An acidic side chain just past the end of a β-strand gives this site its most distinctive feature: an aspartate that a positively charged binder residue can pair with. It belongs to a thioredoxin family protein from Candidatus Cloacimonadota, and the sequence shown may be only one domain of it. The binder is a nanobody. Residue numbers simply count along each chain, without an antibody numbering scheme.

Target: MEEIKVLGSGCTKCKMLFDNAKKAAAMSTKPVSVEYVDDIDKILDFGIMVTPALVINKKVVAAGKVLSAQKILEMLN

Starting nanobody: QVQLVESGGGLVQAGGSLRLSCAASGFTFSDNAMHWYRQAPGKEREWVAAINAIGSGTHYADSVKGRFTISRDNAKNTVYLQMNSLKPEDTAVYYCNVLDYSYSRKSKNYWGQGTQVTVSS

The predicted pose of the binder on its target:
Amino acid sequence: MEEIKVLGSGCTKCKMLFDNAKKAAAMSTKPVSVEYVDDIDKILDFGIMVTPALVINKKVVAAGKVLSAQKILEMLN
Amino acid sequence: QVQLVESGGGLVQAGGSLRLSCAASGFTFSDNAMHWYRQAPGKEREWVAAINAIGSGTHYADSVKGRFTISRDNAKNTVYLQMNSLKPEDTAVYYCNVLDYSYSRKSKNYWGQGTQVTVSS
């Protein structure tokens, strides 16, 4: 199972990235879980100083920007 | 509340065909990918097939490629598994599955009760 985490503080960009991650997961043909993480200690454990951040399978793939659903879907393939 | 109800299982001879259906309710069906899994006695549940939310993409486990076809009808909130050229190894309980993305924190995983498929030699 593929795993997406969106690390965020609840800001507008964070919500946009989370929505884009859910759209990408819905268009994937792999089982993909999606989680929103707002626990500051967990976010810092990833080494992230800027939100939102995108984590795929425990690997930080973007920080401080909102990737499109299509771009995220390409990363799941 | 999310419900998934599988039907169409039964006893069939090797080489035969069955069509499974999964009626879905309690979530926005057209916003979610759908999956089929199966579990043979004494084995772990294994993934079989997936179809994306709009039906434009499908994916299959190697053991069923070319024999099984997943499809969906978003107007009927139903996903199907057409199983052809059945083998005794396909004997299992077949489960419909969704990872529902409508939640504000984490997607939730839902399963149907399953439908028994038995393939005799």
């Amino acid at each position: 199972m593929e795993e997406i985490k969106v690390l965020g503080s609840g800001c507008t960009k964070c919500k946009m990235l989370f929505d884009n991650a859910k759209k990408a997961a819905a268009m994937s043909t792999k089982p993909v879980s999606v989680e929103y993480v707002d626990d500051i200690d967990k976010i810092l454990d990833f080494g992230i100083m800027v939100t939102p951040a995108l984590v795929i399978n425990k690997k930080v793939v973007a920080a401080g920007k909102v990737l499109s659903a299509q771009k995220i879907l390409e990363m799941l393939n | 509340q999310v419900q998934l109800v599988e039907s169409g299982g039964g006893l069939v001879q090797a080489g035969g065909s069955l069509r499974l259906s999964c009626a879905a309710s309690g979530f926005t069906f057209s916003d979610n990918a759908m999956h089929w899994y199966r579990q043979a006695p004494g084995k772990e549940r294994e993934w079989v097939a997936a179809i994306n939310a709009i039906g434009s993409g499908t994916h299959y486990a190697d053991s069923v490629k070319g024999r099984f076809t997943i499809s969906r009808d978003n107007a009927k909130n139903t996903v199907y598994l057409q199983m052809n050229s059945l083998k005794p190894e396909d004997t299992a309980v077949y489960y419909c599955n969704v990872l529902d993305y409508s939640y504000s924190r984490k997607s939730k995983n839902y399963w149907g009760q399953g439908t028994q498929v038995t393939v005799s030699s």

That aspartate is D38. Beside it runs the strand V32 to Y36, then the loop T29 to P31, then the helix residues K22, A25, A26 and M27. The starting nanobody covers this surface mostly with CDR2 and CDR3. No laboratory measurements stand behind what follows: the structures and the binding effects are all computational predictions. Each round mutates the incumbent, the best design so far.

## Round 1: R105Y

R105, in the nanobody's CDR3, forms a salt bridge with the target's D38 and a backbone-to-backbone hydrogen bond with Y36. Can a tyrosine take over here?

R105Y is disfavored by the calculation, so the starting design remains the incumbent. The model finds no dependable placement for Y105. A likely reason is charge: tyrosine is neutral and cannot replace the salt bridge to D38.

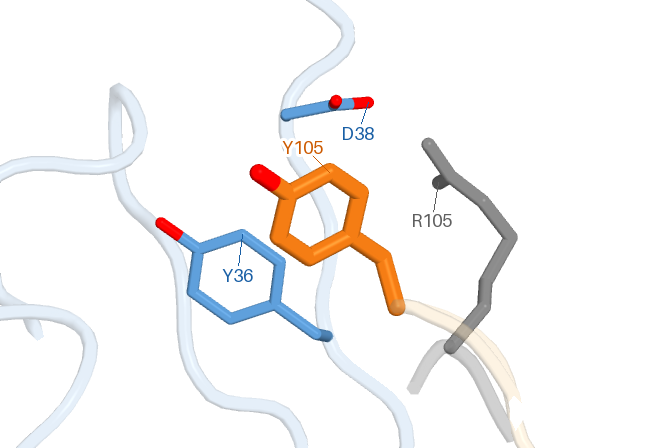
R105Y near the target's Y36 and D38, with the old side chain in gray, the new one in orange and the target's residues in blue. The close-ups each come from a single predicted structure, whose polar contacts are dashed; the description keeps to bonds found in a majority of the models.

## Round 2: A50L/G57E

Two CDR2 positions change together. A50 rests against the target's T29, while G57 only grazes it. Do a larger greasy side chain and a new acid improve the fit?

Predicted affinity decreases, and the incumbent stays. Neither L50 nor E57 settles into a reliable position. Leucine may be too big for the space alanine fills, but the pair was tried together, so the loss can't be assigned to either mutation.

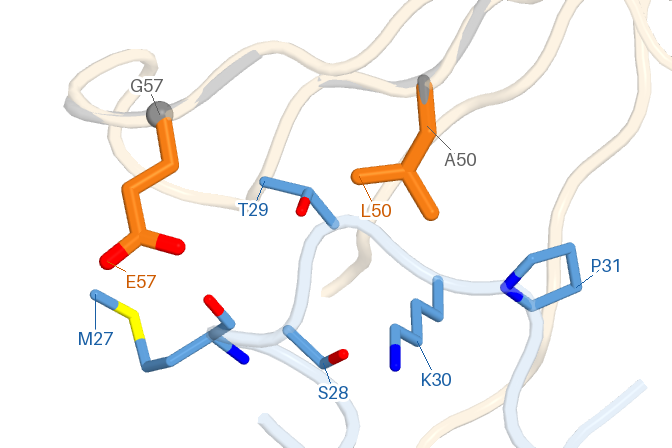
A50L/G57E laid onto the earlier design's pose, near target residues M27 to P31.

## Round 3: N52R

N52, also in CDR2, lies against M27 at the end of the target's helix, and its side chain hydrogen-bonds to M27's backbone. Would a long, charged arginine hold on better?

The calculation says no: N52R is predicted to diminish binding, and the incumbent is unchanged. R52 has no trustworthy placement. Arginine can also hydrogen-bond, so its extra size and charge are the likelier problem.

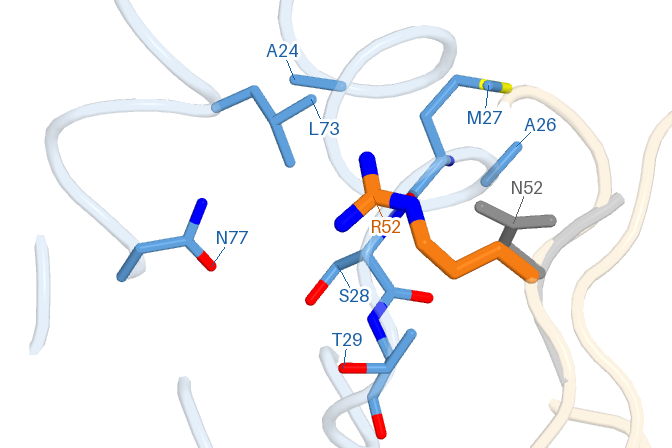
N52R laid onto the earlier design's pose, near the target's A26, M27, S28 and T29.

## Round 4: Y101L

Y101 reaches from CDR3 to K22, A25, A26 and V34. Its backbone hydrogen-bonds to K22, and its side chain to the backbone of V32. With so many neighbors, is a purely greasy side chain enough?

Y101L brings a predicted loss and is not carried forward. L101 gets no dependable pose. Leucine is neither aromatic nor polar, and this spot may call for a residue that is both.

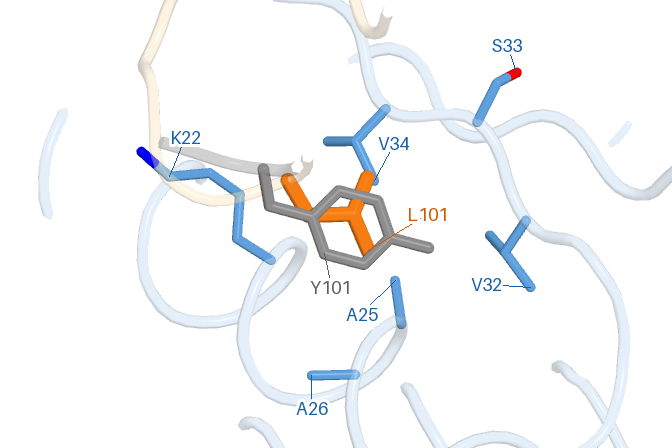
Y101L laid onto the earlier design's pose, near the target's K22, A25, A26, V32 and V34.

## Round 5: L99F

L99 in CDR3 sits against P31 and V32, where the target's loop becomes strand. Does a bigger, aromatic side chain cover them better?

The calculation disfavors L99F, and the incumbent holds. The model is unsure where F99 goes. Perhaps the ring is too bulky for the space leucine occupies.

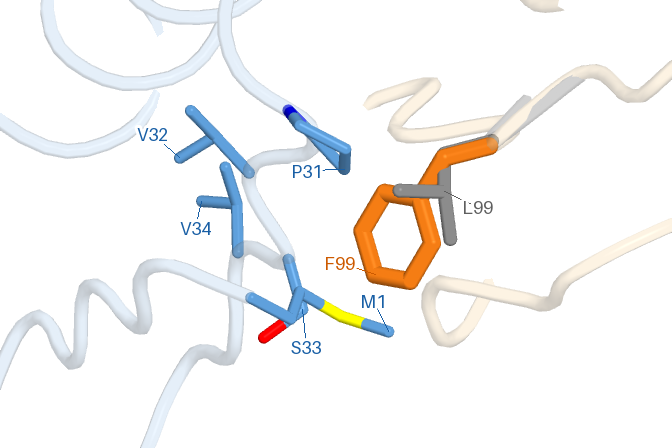
L99F laid onto the earlier design's pose, near the target's M1, P31 and V32.

## Round 6: H35F/S107Y

H35 in CDR1 touches P31. S107 in CDR3 bonds to V34 twice, once backbone to backbone and once from its side chain to V34's backbone. What happens when both become large aromatics?

Together they are predicted to be damaging, and the incumbent stays. Neither new residue is placed with confidence. Tyrosine is far larger than serine and may crowd the strand, but the pairing leaves the share of each mutation unknown.

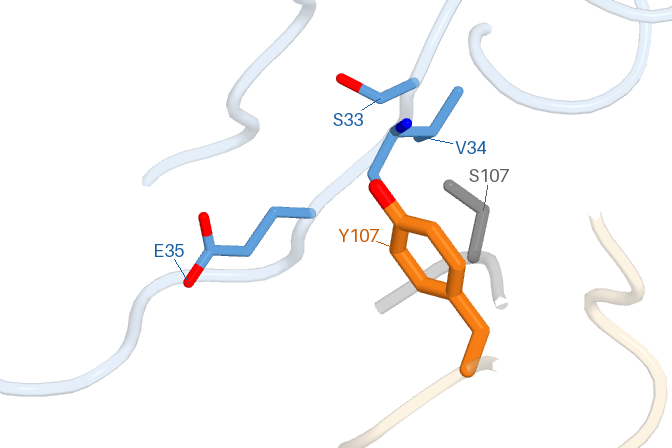
S107Y laid onto the earlier design's pose, near the target's S33, V34 and E35.

## Round 7: N52S

Back to N52, which contacts M27 and hydrogen-bonds to its backbone. Serine is small and polar too, so can it stand in?

Predicted affinity decreases again, and nothing is carried forward. S52 lacks a reliable pose. Serine is shorter than asparagine, so it may not reach M27 as well.

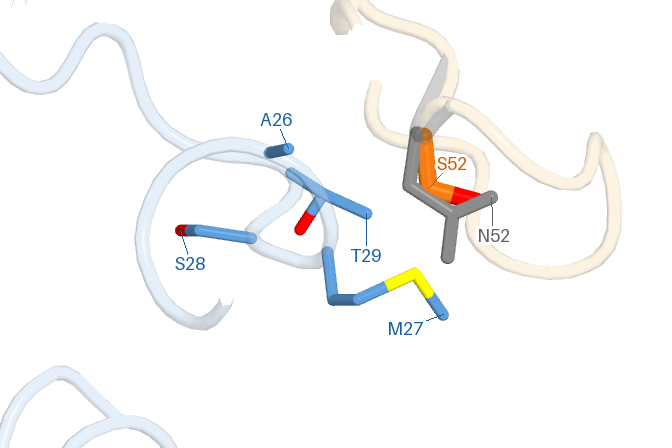
N52S laid onto the earlier design's pose, near the target's A26, M27, S28 and T29.

## Round 8: Y101G/R105H

This round strips Y101 to glycine, removing the side chain that reaches K22, A25, A26 and V34, and swaps R105, the partner of D38, for histidine. Can the loop afford both?

The pair is disfavored by the calculation, leaving the incumbent in place. Neither G101 nor H105 is positioned dependably. Glycine has no side chain to cover the helix, and histidine is less reliably charged than arginine; which matters more is not separable here.

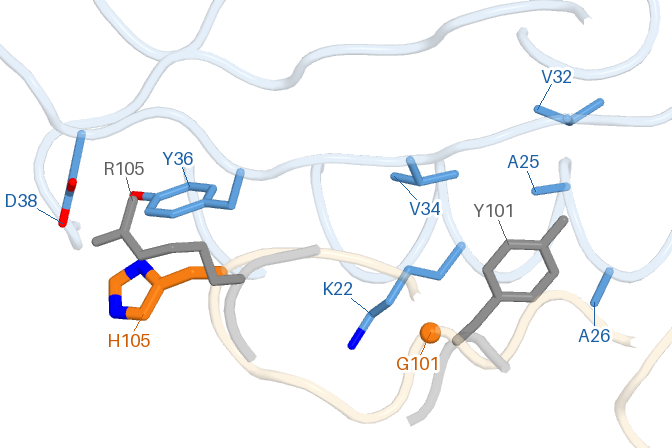
Y101G/R105H near the target's K22, A25, A26, V32, V34, Y36 and D38.

## Round 9: G57D

G57 in CDR2 just grazes T29. What does a short acidic side chain do there, with A50 left alone?

G57D is predicted to boost binding by a large margin and becomes the new incumbent. D57 now rests against T29. Glycine had no side chain to offer, so the added contact probably helps, though one contact hardly explains so large a gain.

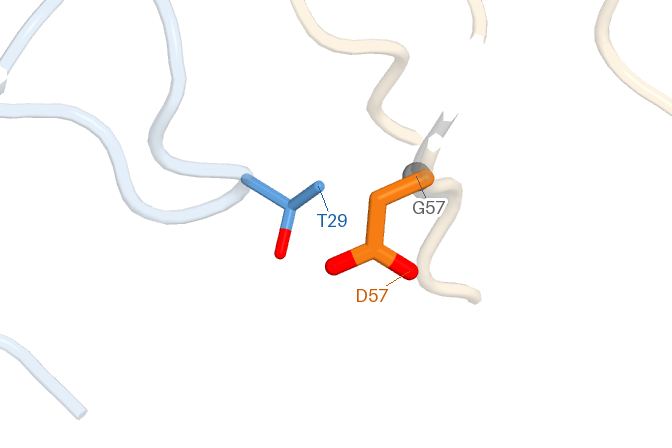
G57D near the target's T29.

## Round 10: Y103Q

Y103 in CDR3 brushes F18 and K22 on the target's helix. Does it matter if the aromatic ring gives way to a polar, flexible glutamine?

Hardly: Y103Q is predicted to be tolerated, with essentially no change, and the incumbent stays. Q103 still brushes F18 but not K22, while R105 adds a side-chain hydrogen bond to Y36's backbone. Such light contact at the start may be why so little is at stake.

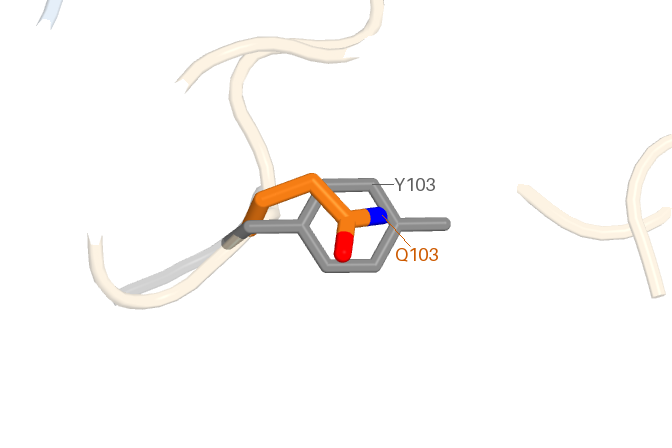
Y103Q, with no target residue close enough to be drawn.

## Round 11: D31N/H59N

D31 in CDR1 skims A26, and H59 in CDR2 leans on T29. Both become asparagine, which removes a negative charge at 31 and a ring at 59. Is that a fair trade?

The pair is predicted to be advantageous and forms the new incumbent. Yet the contacts look the same: N31 skims A26 and N59 leans on T29. They don't explain the gain, nor show which mutation supplies it.

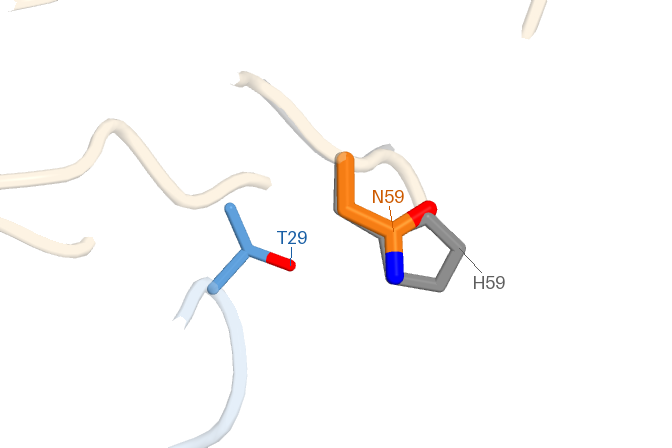
H59N near the target's T29.

## Round 12: H35W/I54L

H35 touches P31, and I54 in CDR2 touches M27. Tryptophan offers a much broader surface, while leucine merely reshapes isoleucine. Does more contact mean stronger binding?

Not here: a large predicted loss follows, and the incumbent stands. W35 actually gains ground, touching K30 and P31 and hydrogen-bonding to T29's backbone, while L54 keeps M27. But N59 loses T29, so the bulky tryptophan may disturb its surroundings. The two mutations are not separated.

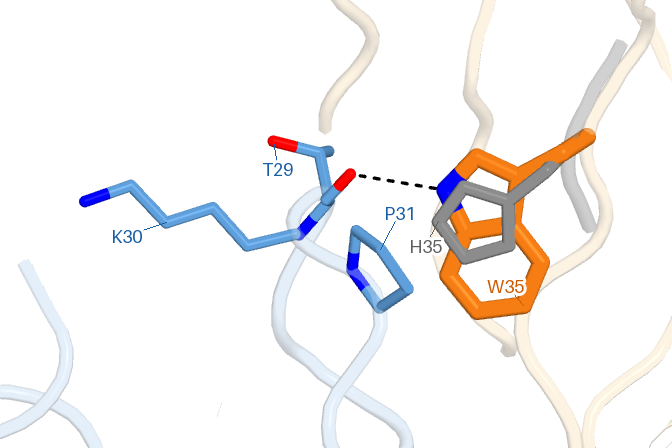
H35W near the target's T29, K30 and P31.

## Round 13: Y101H

In the incumbent, Y101 touches K22, A25, A26, V32 and V34, and its side chain hydrogen-bonds to V32's backbone. Histidine is smaller but still aromatic and polar. Is it enough?

The calculation favors Y101H, which becomes the new incumbent. H101 touches only K22 and A25, but its backbone now hydrogen-bonds to K22, as does Y103's, and H35 reaches K30. The smaller ring may let the loop settle closer to the helix.

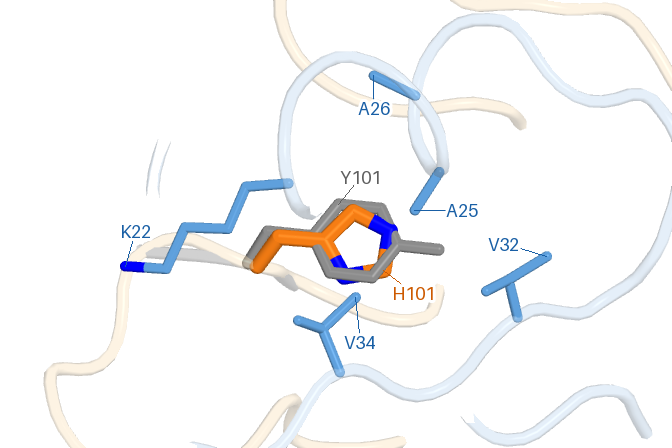
Y101H near the target's K22, A25, A26, V32 and V34.

## Round 14: S104W

S104 in CDR3 lightly meets F18 and Y36, two aromatic residues of the target. Would tryptophan make more of them?

S104W brings a predicted loss, so the incumbent remains. W104 meets the same two residues just as lightly. R105 gains a side-chain hydrogen bond to Y36's backbone, but H101 and Y103 both lose their backbone bonds to K22, perhaps because the bulky side chain shifts the loop.

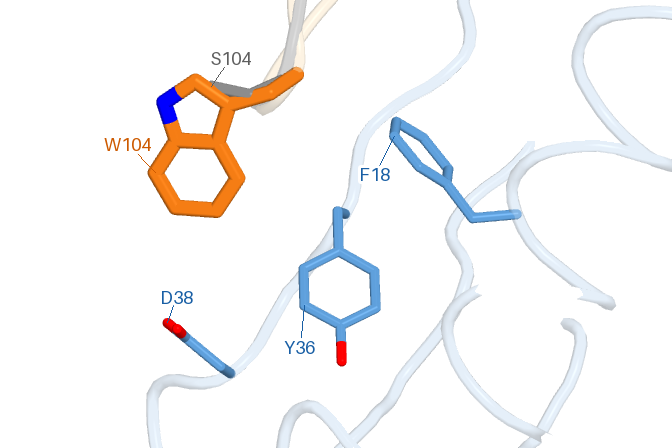
S104W near the target's F18, Y36 and D38.

## Round 15: A50E

A50 lies against T29, with the positively charged K30 next along the target's loop. Can a glutamate exploit that?

A50E is predicted to be strongly damaging, and the incumbent is kept. E50 finds no dependable place. The likely problem is a larger, charged side chain where a small one fits.

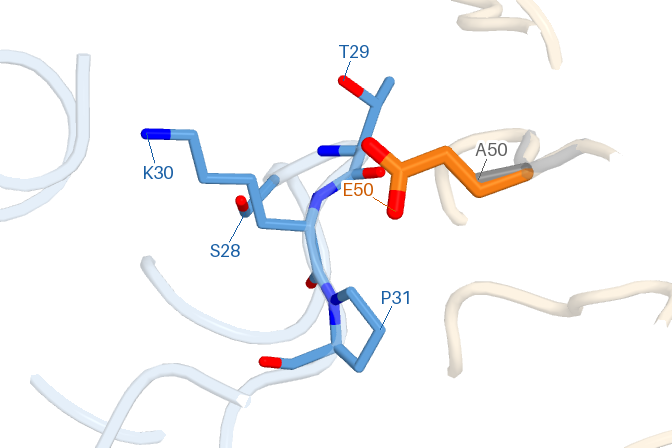
A50E laid onto the earlier design's pose, near the target's S28, T29, K30 and P31.

## Round 16: S102R/S107Y

S102 in CDR3 skims K22. S107 touches S33 and holds V34 through both its backbone and its side chain. What do arginine and tyrosine bring?

Predicted affinity decreases sharply, and the incumbent stays. R102 keeps no lasting contact with the target. Y107 still touches S33 but loses both bonds to V34. H101 turns toward V32 and V34, giving up its bond to K22. Tyrosine's bulk may push the strand contact apart, though arginine's part is unresolved.

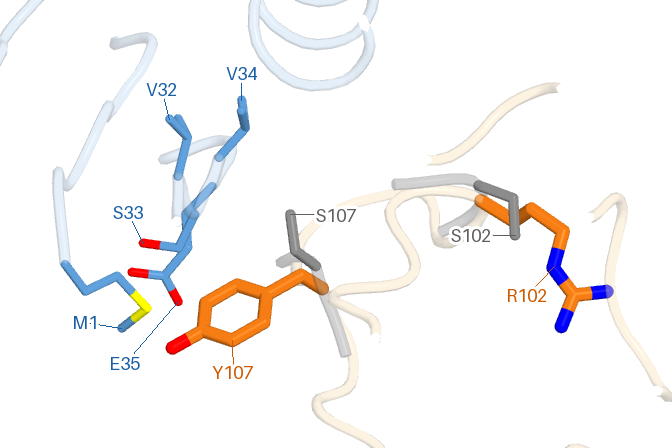
S102R/S107Y near the target's M1, V32, S33, V34 and E35.

## Round 17: S107A

S107 contacts S33 and bonds twice to V34. Alanine is nearly the same size but has no hydroxyl group. Is the backbone bond sufficient alone?

Apparently not: S107A is heavily disfavored by the calculation, and the incumbent is retained. A107 keeps the backbone bond to V34 but loses S33 and the side-chain bond. H101 and Y103 also let go of K22's backbone. Alanine's inability to hydrogen-bond through its side chain is the likely root.

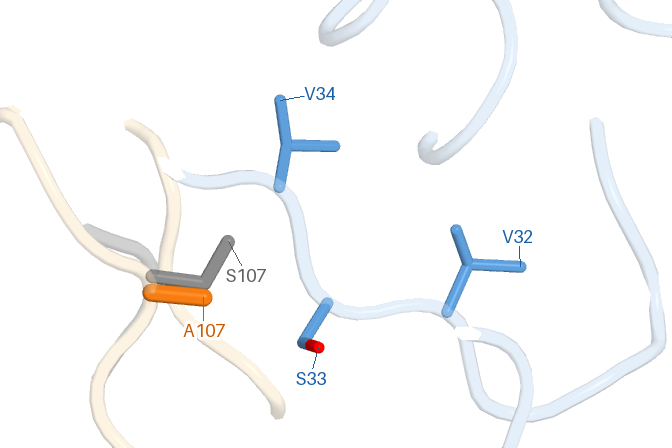
S107A near the target's V32, S33 and V34.

## The best design

The overall best is the incumbent set in round 13, which carries G57D, D31N/H59N and Y101H. It is predicted to bind far better than the starting design.

Final nanobody: QVQLVESGGGLVQAGGSLRLSCAASGFTFSNNAMHWYRQAPGKEREWVAAINAIGSDTNYADSVKGRFTISRDNAKNTVYLQMNSLKPEDTAVYYCNVLDHSYSRKSKNYWGQGTQVTVSS

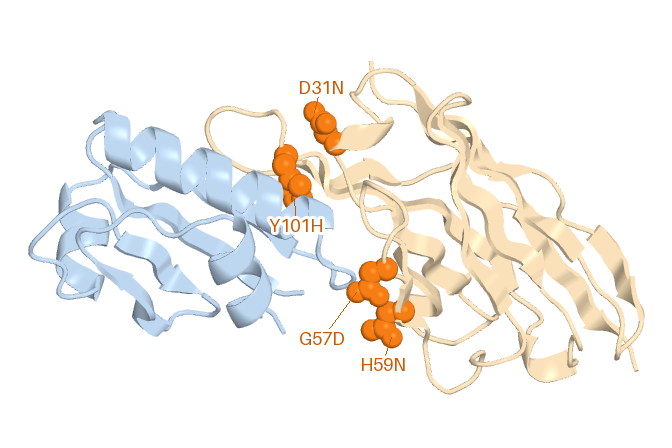
The whole final complex, with the target in pale blue, the nanobody in pale orange and the side chains that differ from the start as orange spheres.

## What this target wants from a binder

The predictions favor a CDR3 that lines the target's strand and ends in a positive charge. Position 105 wants arginine for D38: tyrosine loses, as does histidine in a pair. Position 107 wants something small that can hydrogen-bond to V34. Alanine fails alone, and tyrosine fails in both pairs that include it. Position 101 favors a polar aromatic, histidine over tyrosine, while leucine loses. Position 99 prefers leucine to phenylalanine.

In CDR2, position 52 needs asparagine for M27, since both arginine and serine lose. Position 50 should stay small beneath T29, and position 57 gains from aspartate; glutamate there was tried only alongside A50L, so it remains open. Asparagines at 31 and 59 help as a pair.

Avoid bulk where contacts are already close, or where it may disturb the loop, as S104W does. Large aromatics at 35 also look risky, though they were tested only in pairs. Position 103 seems more forgiving. A53 and K106 also touch the target, at A26 and E35, but were never varied, so their importance is untested.